# Fitting a nanobody to an FeS cluster biogenesis domain

A methionine on a beta strand lies at the heart of this site, among leucine and isoleucine side chains, with an aspartate next door and an acidic helix nearby. The target is an FeS cluster biogenesis domain-containing protein from unclassified Elusimicrobiota, and the binder is a nanobody. All structures and binding effects described here are computed, not measured.

Target sequence: MEIKDAAVAKLKEILAEEKKGSCLRIFMQGGCCGATVAMDIAGKPEKEDIEIAKDGLKVYVHKDAAAQLVTATLDCDKAGGIIIKGMPKDGGCGCH

Starting nanobody: EVQLVESGGGLVQAGGSLRLSCVASGITNPNGSMAWYRQPPGNERDWVATIFRRYTFYADSVKGRFTVSRDNAKNTLYLQMNSLEPEDTATYYCWDRANEIWGQGTLVTVSS

Backbone model:
């Protein structure tokens, strides 16, 4: 997963106002075939999270989401929203 | 007990706009997160957007077209949907993380 400089700066701004230990988490919601990647700010990472670091920013990705995020990019739009880009388009339910 | 009630869904032509509302009854955490999800007909539920305080997060499929916002004084979460496409047809659900509850959903149908 790539993190654009604009997203790094915005996420550092967000986390600077939070309790020490707070982080961005990227995770799966909705179980196996109903699962989708979601983002939220958490007070701490989960035990099974994988840490991704860039320029002093640490982002945590649940292990189950990591495969879908290989091609993904975190970016920031002009309005200041955090966007995840480059997710698999035809990923549908691939429960194997 | 907290309940979430979505409204604002309906039929709209492609290229149109809609604004969804989610009114929370009861105690919500203004420092917590709320989110929008959608379930297209016959498909799984997909994450659309999250708001945490005043910070917003979006899925790739809606970037630049949808805007999530919150009015804490009215206990209301909004989703402004612009440049709607037929692929945006779904039941839209409000989610409150602190209480771990869903709303009942509001149907959006985008015709070509």
């Amino acid at each position: 997963m790539e993190i654009k400089d604009a997203a790094v700066a915005k996420l550092k701004e967000i986390l600077a106002e939070e309790k020490k230990g707070s982080c961005l988490r990227i995770f799966m919601q909705g179980g196996c075939c109903g699962a989708t990647v979601a983002m939220d700010i958490a007070g701490k990472p989960e035990k099974e999270d994988i840490e991704i670091a860039k320029d002093g920013l640490k982002v945590y990705v649940h292990k189950d989401a990591a495969a879908q995020l290989v091609t993904a990019t975190l970016d920031c739009d002009k309005a200041g929203g955090i966007i995840i880009k480059g997710m698999p388009k035809d990923g549908g339910c691939g429960c194997h | 007990e907290v309940q979430l009630v979505e409204s604002g869904g309906g039929l709209v032509q492609a290229g149109g706009s809609l604004r969804l509302s989610c009114v929370a009854s009861g105690i919500t955490n203004p420092n917590g997160s709320m989110a929008w999800y959608r379930q297209p007909p016959g498909n799984e539920r997909d994450w659309v957007a999250t708001i945490f305080r005043r910070y917003t997060f979006y899925a790739d499929s809606v970037k630049g077209r949808f805007t999530v916002s919150r009015d804490n004084a009215k206990n209301t979460l909004y989703l402004q949907m612009n440049s709607l496409e037929p692929e945006d047809t779904a039941t839209y659900y409000c989610w409150d993380r602190a209480n771990e509850i869903w709303g009942q959903g509001t149907l959006v149908t985008v015709s070509s």

Numbering runs sequentially along each chain, without an antibody scheme. Each design is made from the running best and compared with it.

## CDR2 and the surface around target Met39

At the start, the nanobody's CDR2 loop pairs backbone to backbone with target Ile82 and Ile84, and its Phe57 lies against the methionine, Met39. Arg97 in CDR3 forms a salt bridge with target Asp40.

The first design changes Ser33 to Glu, Arg53 to Asn and Ala59 to Tyr. The predicted effect is strongly negative, and no reliable complex emerges. Ser33 normally hydrogen-bonds to target Asp40, while Arg53 pairs with target Glu18. Adding an acid and removing a base plausibly suits this acidic surface poorly, although the bulkier residue at 59 could also contribute.

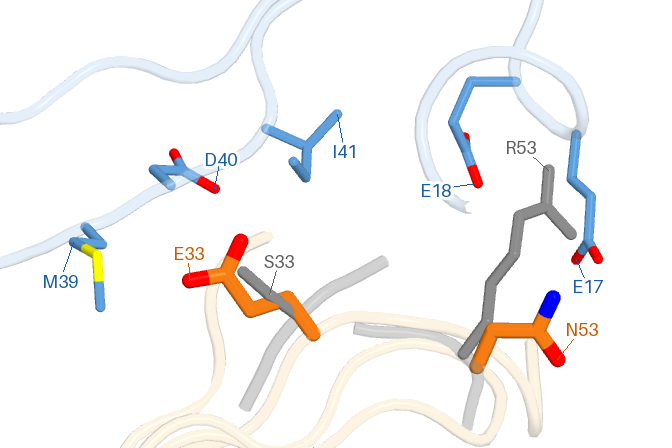
Ser33 to Glu and Arg53 to Asn near target Glu18 and Asp40, with old side chains in gray, new ones in orange and target residues in blue. The close-ups each come from a single predicted structure, whose polar contacts are dashed; a bond that most other predictions lack is treated as absent in the text.

Ser33 to Pro, Arg53 to Tyr and Thr56 to Ser together are predicted to impair binding severely. Again the placement is uncertain. Proline cannot supply the hydroxyl of Ser33, nor tyrosine the charge of Arg53. Thr56 binds target Ile82 through its backbone, which serine could in principle do too.

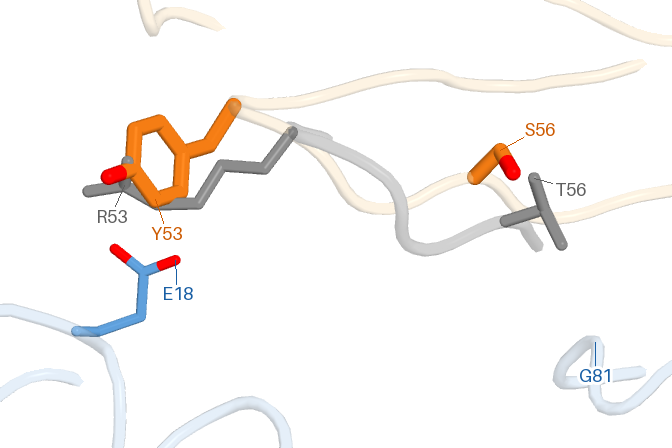
Thr56 to Ser and Arg53 to Tyr, shown with target Gly81 and Glu18.

With Phe57 to Met alone, predicted affinity falls sharply, leaving no dependable binding geometry. In the running best, the ring rests on target Leu24, Met39, Ile41 and Ile82. Methionine is also hydrophobic, so this patch probably needs the broad, rigid shape of the ring as well as a nonpolar surface.

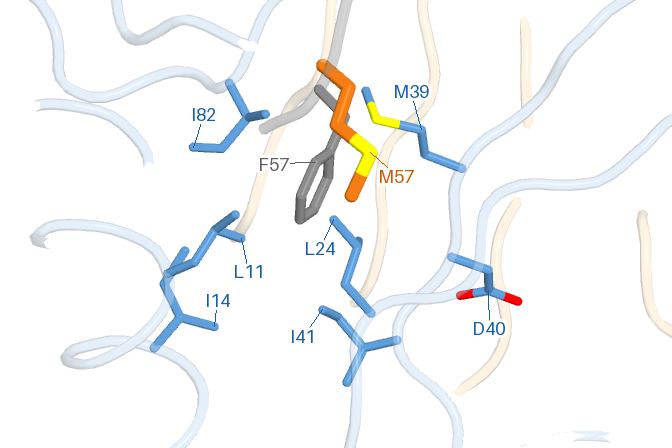
Phe57 to Met among target Leu24, Met39, Ile41 and Ile82.

The next design combines Pro30 to Gly, Phe52 to Ile, Ala59 to Leu and Arg97 to Tyr. Predicted affinity rises, and this becomes the running best. Phe52 lay against target Glu18 and Ile41, whereas Ile52 settles onto Met39, Asp40 and Ile41. Leu59 reaches target Met87, and Tyr97 gives up the salt bridge but lies against target Phe27 and Asp40. Position 30 makes no lasting contact either way.

Nearby, the hydrogen bond from binder Ser33 moves to the backbone of target Met39, and binder Tyr37 gains one to the backbone of target Val37. A closer fit along this strand may explain the gain, but no single mutation can be credited.

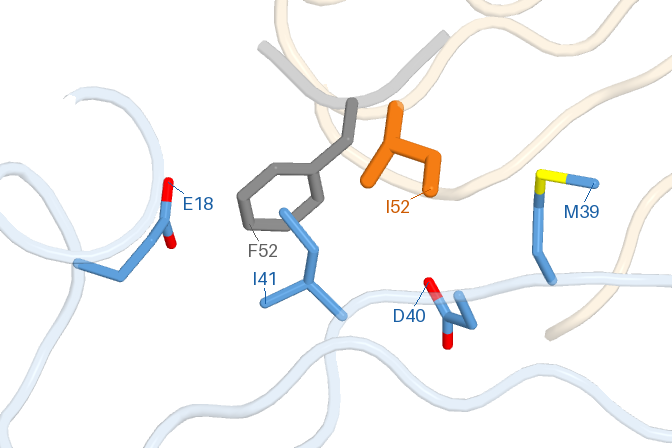
Phe52 to Ile beside target Glu18, Met39, Asp40 and Ile41.

## CDR3 at target Gln29 and CDR2 at the helix

Glu100 to Asn, in CDR3, is predicted to improve binding and is carried forward. The glutamate had no stable partner, while the asparagine hydrogen-bonds to target Gln29. Binder Trp95 also gains contact with target Ala38. An amide can both donate and accept hydrogen bonds, making it a natural match for glutamine, and shedding a negative charge may help as well.

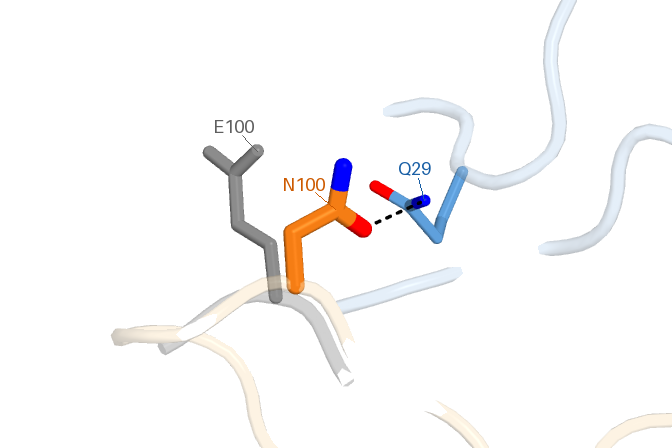
Glu100 to Asn next to target Gln29.

For Tyr55 to Lys, the predicted effect is negative. In the running best, this CDR2 tyrosine covers target Ile14 and Ile41 and hydrogen-bonds to Glu17 and Glu18. Lysine keeps the Ile14 contact and forms a salt bridge with Glu17, but loses Ile41 and Glu18. The charge pair apparently cannot replace a ring and hydroxyl that serve nonpolar and polar neighbors at once.

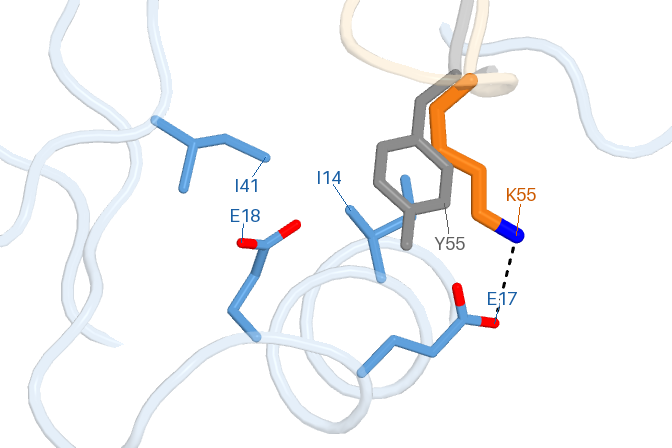
Tyr55 to Lys with target Ile14, Glu17, Glu18 and Ile41.

Changing Thr50 to Ser, Ile52 to Asn, Tyr55 to Phe and Tyr97 to Asn brings a large fall in predicted affinity. The complex cannot be modelled with confidence, so only the old contacts offer clues. Small polar amides replace side chains that covered target Met39, Ile41 and Phe27, and position 55 loses the hydroxyl facing the helix glutamates. Thr50 only grazed target Met39 and seems a less likely cause.

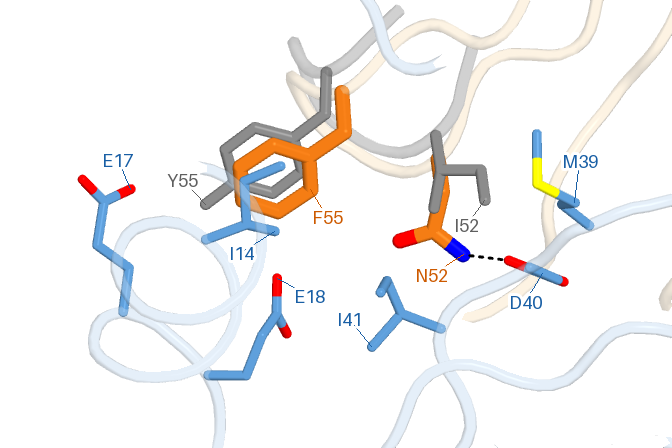
Tyr55 to Phe and Ile52 to Asn near target Ile14, Glu17, Glu18, Met39 and Ile41.

Trp95 to Asn is predicted to impair binding. The tryptophan spreads from CDR3 across target Phe27, Gln29 and Ala38, while asparagine offers only a hydrogen bond to Gln29. The same amide that helps at position 100 is a poor trade here, probably because it replaces a large contact surface.

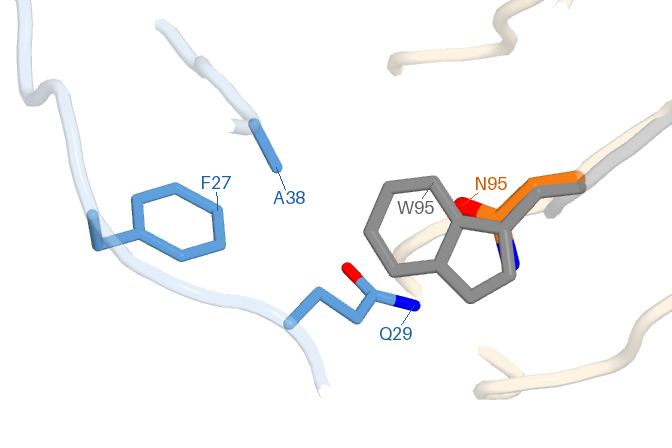
Trp95 to Asn against target Phe27, Gln29 and Ala38.

## The CDR2 turn and its paired strand

One design brings together Arg54 to Tyr, Thr56 to Gly, Tyr58 to Trp and Trp95 to Pro. Its predicted effect is strongly negative. Positions 56 and 58 keep their backbone pairing, Trp58 adds contact with target Ile83, and Tyr54 hydrogen-bonds to target Glu17 in place of a salt bridge. Pro95, however, makes no sustained contact. Losing the tryptophan again is a likely factor, and glycine may loosen the paired strand.

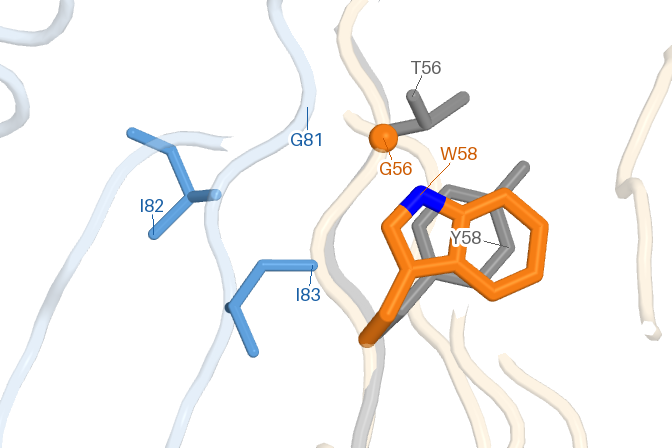
Tyr58 to Trp and Thr56 to Gly along target Gly81, Ile82 and Ile83.

Predicted affinity falls steeply with Ser33 to Gly, Arg54 to Leu, Tyr55 to Phe and Thr56 to Ser, and no trustworthy arrangement is found. The first three mutations remove polar groups from residues that bonded to the backbone of target Met39 or to the helix glutamates. Their combined loss could be responsible, but the individual costs are unknown.

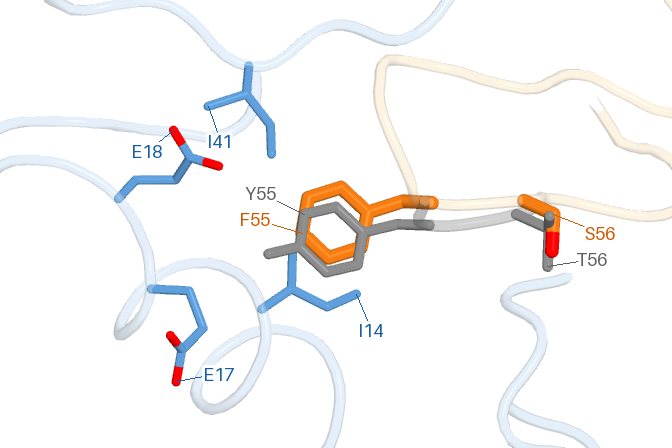
Tyr55 to Phe and Thr56 to Ser, with target Ile14, Glu17, Glu18 and Ile41.

## Around target Asp40

Asn29 to Ile, Thr56 to Leu and Tyr97 to Arg have a positive predicted effect, giving a new running best. The returning arginine keeps the tyrosine's contacts with target Phe27 and Asp40 and restores the salt bridge, despite lying near the like-charged target Arg25. Leu56 preserves the backbone bond to target Ile82, and position 29 in CDR1 has no steady partner before or after. Binder Thr50 also gains contact with target Met39, and binder Tyr58 with target Ile83. The salt bridge is an attractive explanation, though its share is not isolated.

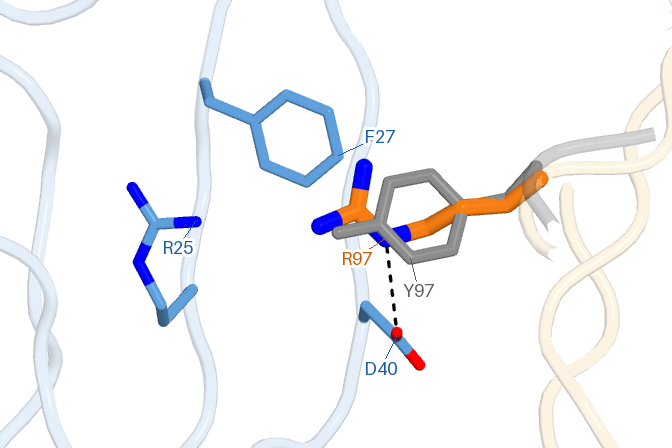
Tyr97 to Arg near target Arg25, Phe27 and Asp40.

Ile52 to Ala, Tyr55 to Gly, Arg97 to Asp and Asn100 to Val are together predicted to impair binding greatly. The nanobody shifts on the target. Ala52 keeps only target Ile41, Gly55 scarcely reaches target Ile14, and Val100 loses the bond to target Gln29. Asp97 sets a negative charge beside target Asp40, so repulsion probably compounds the lost packing.

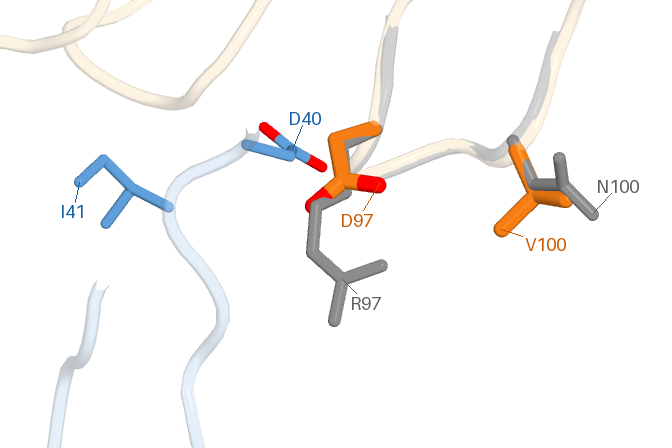
Arg97 to Asp and Asn100 to Val with target Asp40 and Ile41, the old binder overlaid on the new pose.

## The flanks of CDR2 and the central strand

With Arg54 to Gly, Tyr58 to Arg, Leu59 to Phe and Arg97 to Tyr, predicted affinity drops a long way. Arg58 keeps the backbone pairing and gains a salt bridge with target Asp77, but no longer covers target Ile83. Phe59 reaches target Met87 and Lys89. Meanwhile, the salt bridges to target Glu17 and Asp40 disappear. The losses seem to outweigh the new contacts, although the contacts alone do not explain so large a drop.

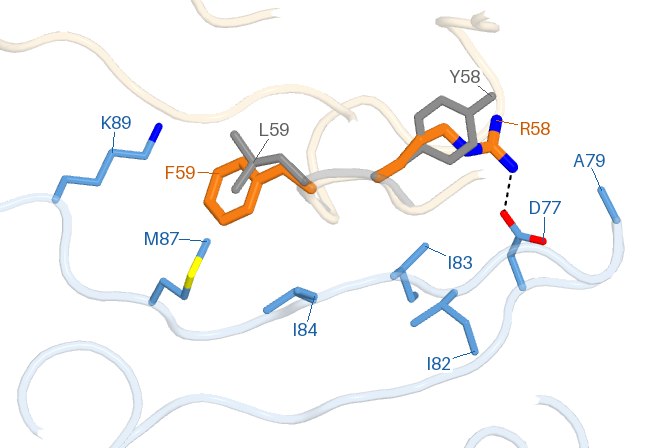
Tyr58 to Arg and Leu59 to Phe near target Asp77, Ile83, Met87 and Lys89.

Arg54 to Tyr on its own leaves predicted affinity essentially unchanged, and the running best keeps its arginine. The salt bridge with target Glu17 goes, with no stable contact replacing it. That pair appears dispensable, perhaps because water competes for it. This also suggests that the other mutations drove the earlier decline in the design containing Tyr54.

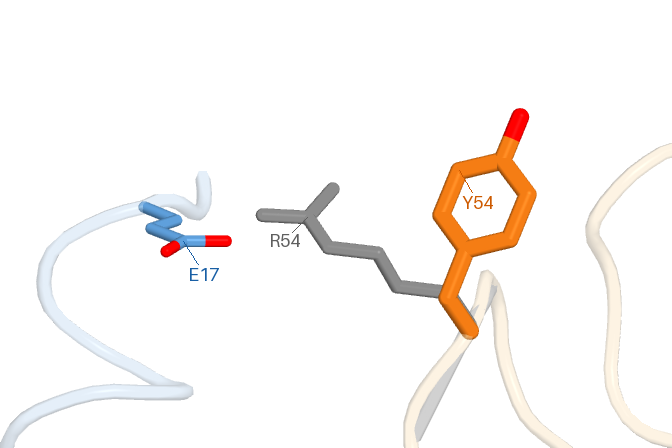
Arg54 to Tyr beside target Glu17.

The combination of Ser33 to Gln, Leu56 to Thr, Leu59 to Ala and Arg97 to Tyr has a negative predicted effect. Gln33 keeps the bond to the backbone of target Met39, but neither it nor Tyr97 rests against target Asp40. Thr56 still pairs with target Ile82, and position 59 remains marginal. Binder Asn100 loses target Gln29 and binder Trp95 loses target Phe27. New contacts from framework Glu44 and Arg45 to the target's C-terminal loop apparently do not compensate.

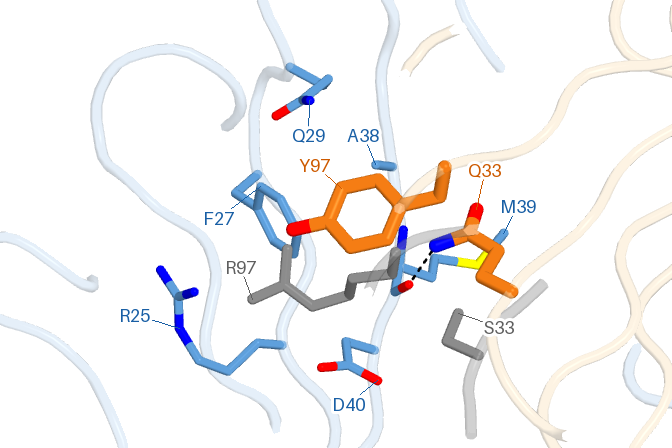
Arg97 to Tyr and Ser33 to Gln near target Phe27, Gln29, Met39 and Asp40.

Ser33 to Ala, Phe57 to Leu and Arg97 to Leu are predicted to impair binding heavily. Ala33 loses the hydrogen bond to target Met39, and Leu97 keeps its packing but cannot form a salt bridge. Leu57 retains target Ile82 while losing Leu24 and Met39, and the neighboring backbone bond from binder Leu56 disappears. This agrees with the methionine result at 57, though all three mutations may contribute.

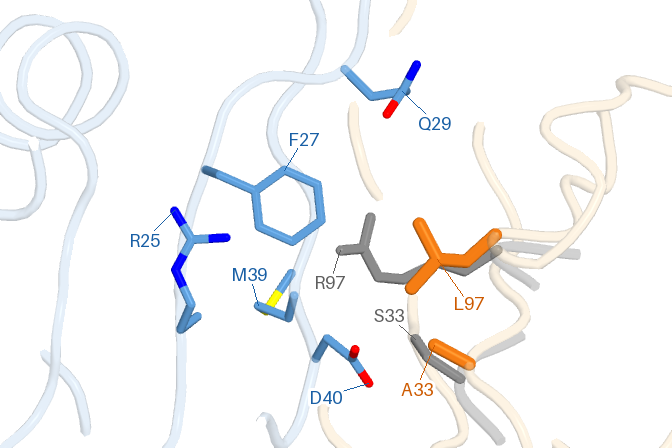
Arg97 to Leu and Ser33 to Ala near target Phe27, Met39 and Asp40.

## The assembled interface

The overall best design carries Asn29 to Ile, Pro30 to Gly, Phe52 to Ile, Thr56 to Leu, Ala59 to Leu and Glu100 to Asn, with position 97 back at its original arginine. Its interface is modelled with confidence, and its predicted affinity is far higher than at the start.

Final nanobody: EVQLVESGGGLVQAGGSLRLSCVASGITIGNGSMAWYRQPPGNERDWVATIIRRYLFYLDSVKGRFTVSRDNAKNTLYLQMNSLEPEDTATYYCWDRANNIWGQGTLVTVSS

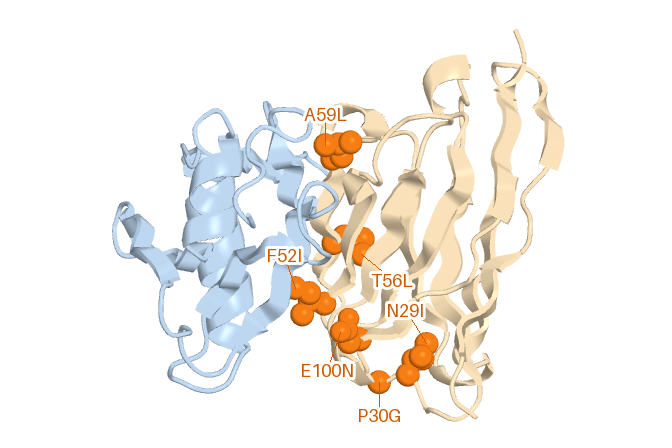
The whole final complex, with the target in pale blue, the binder in pale orange and side chains that differ from the start as orange spheres.

## What this target wants

The predictions favor a binder that pairs its backbone at 56, 58 and 60 with target Ile82 and Ile84, and covers the surface around target Met39. Single mutations give the firmest guidance: a phenyl ring at 57 for the hydrophobic patch, tyrosine at 55 for the mixed helix edge, a broad aromatic at 95 over target Phe27 and Ala38, and a neutral amide at 100 for target Gln29.

Combined mutations more tentatively favor a branched hydrophobe at 52, a small hydroxyl at 33, and arginines at 53 and 97 facing target Glu18 and Asp40. Position 54 tolerates tyrosine, and the separate value of the changes at 29, 30, 56 and 59 is unresolved.

The predictions argue against placing acids near target Asp40, stripping polar groups from 33 and 55, and exchanging a well-seated aromatic ring for a slimmer side chain, even one that adds a hydrogen bond or salt bridge.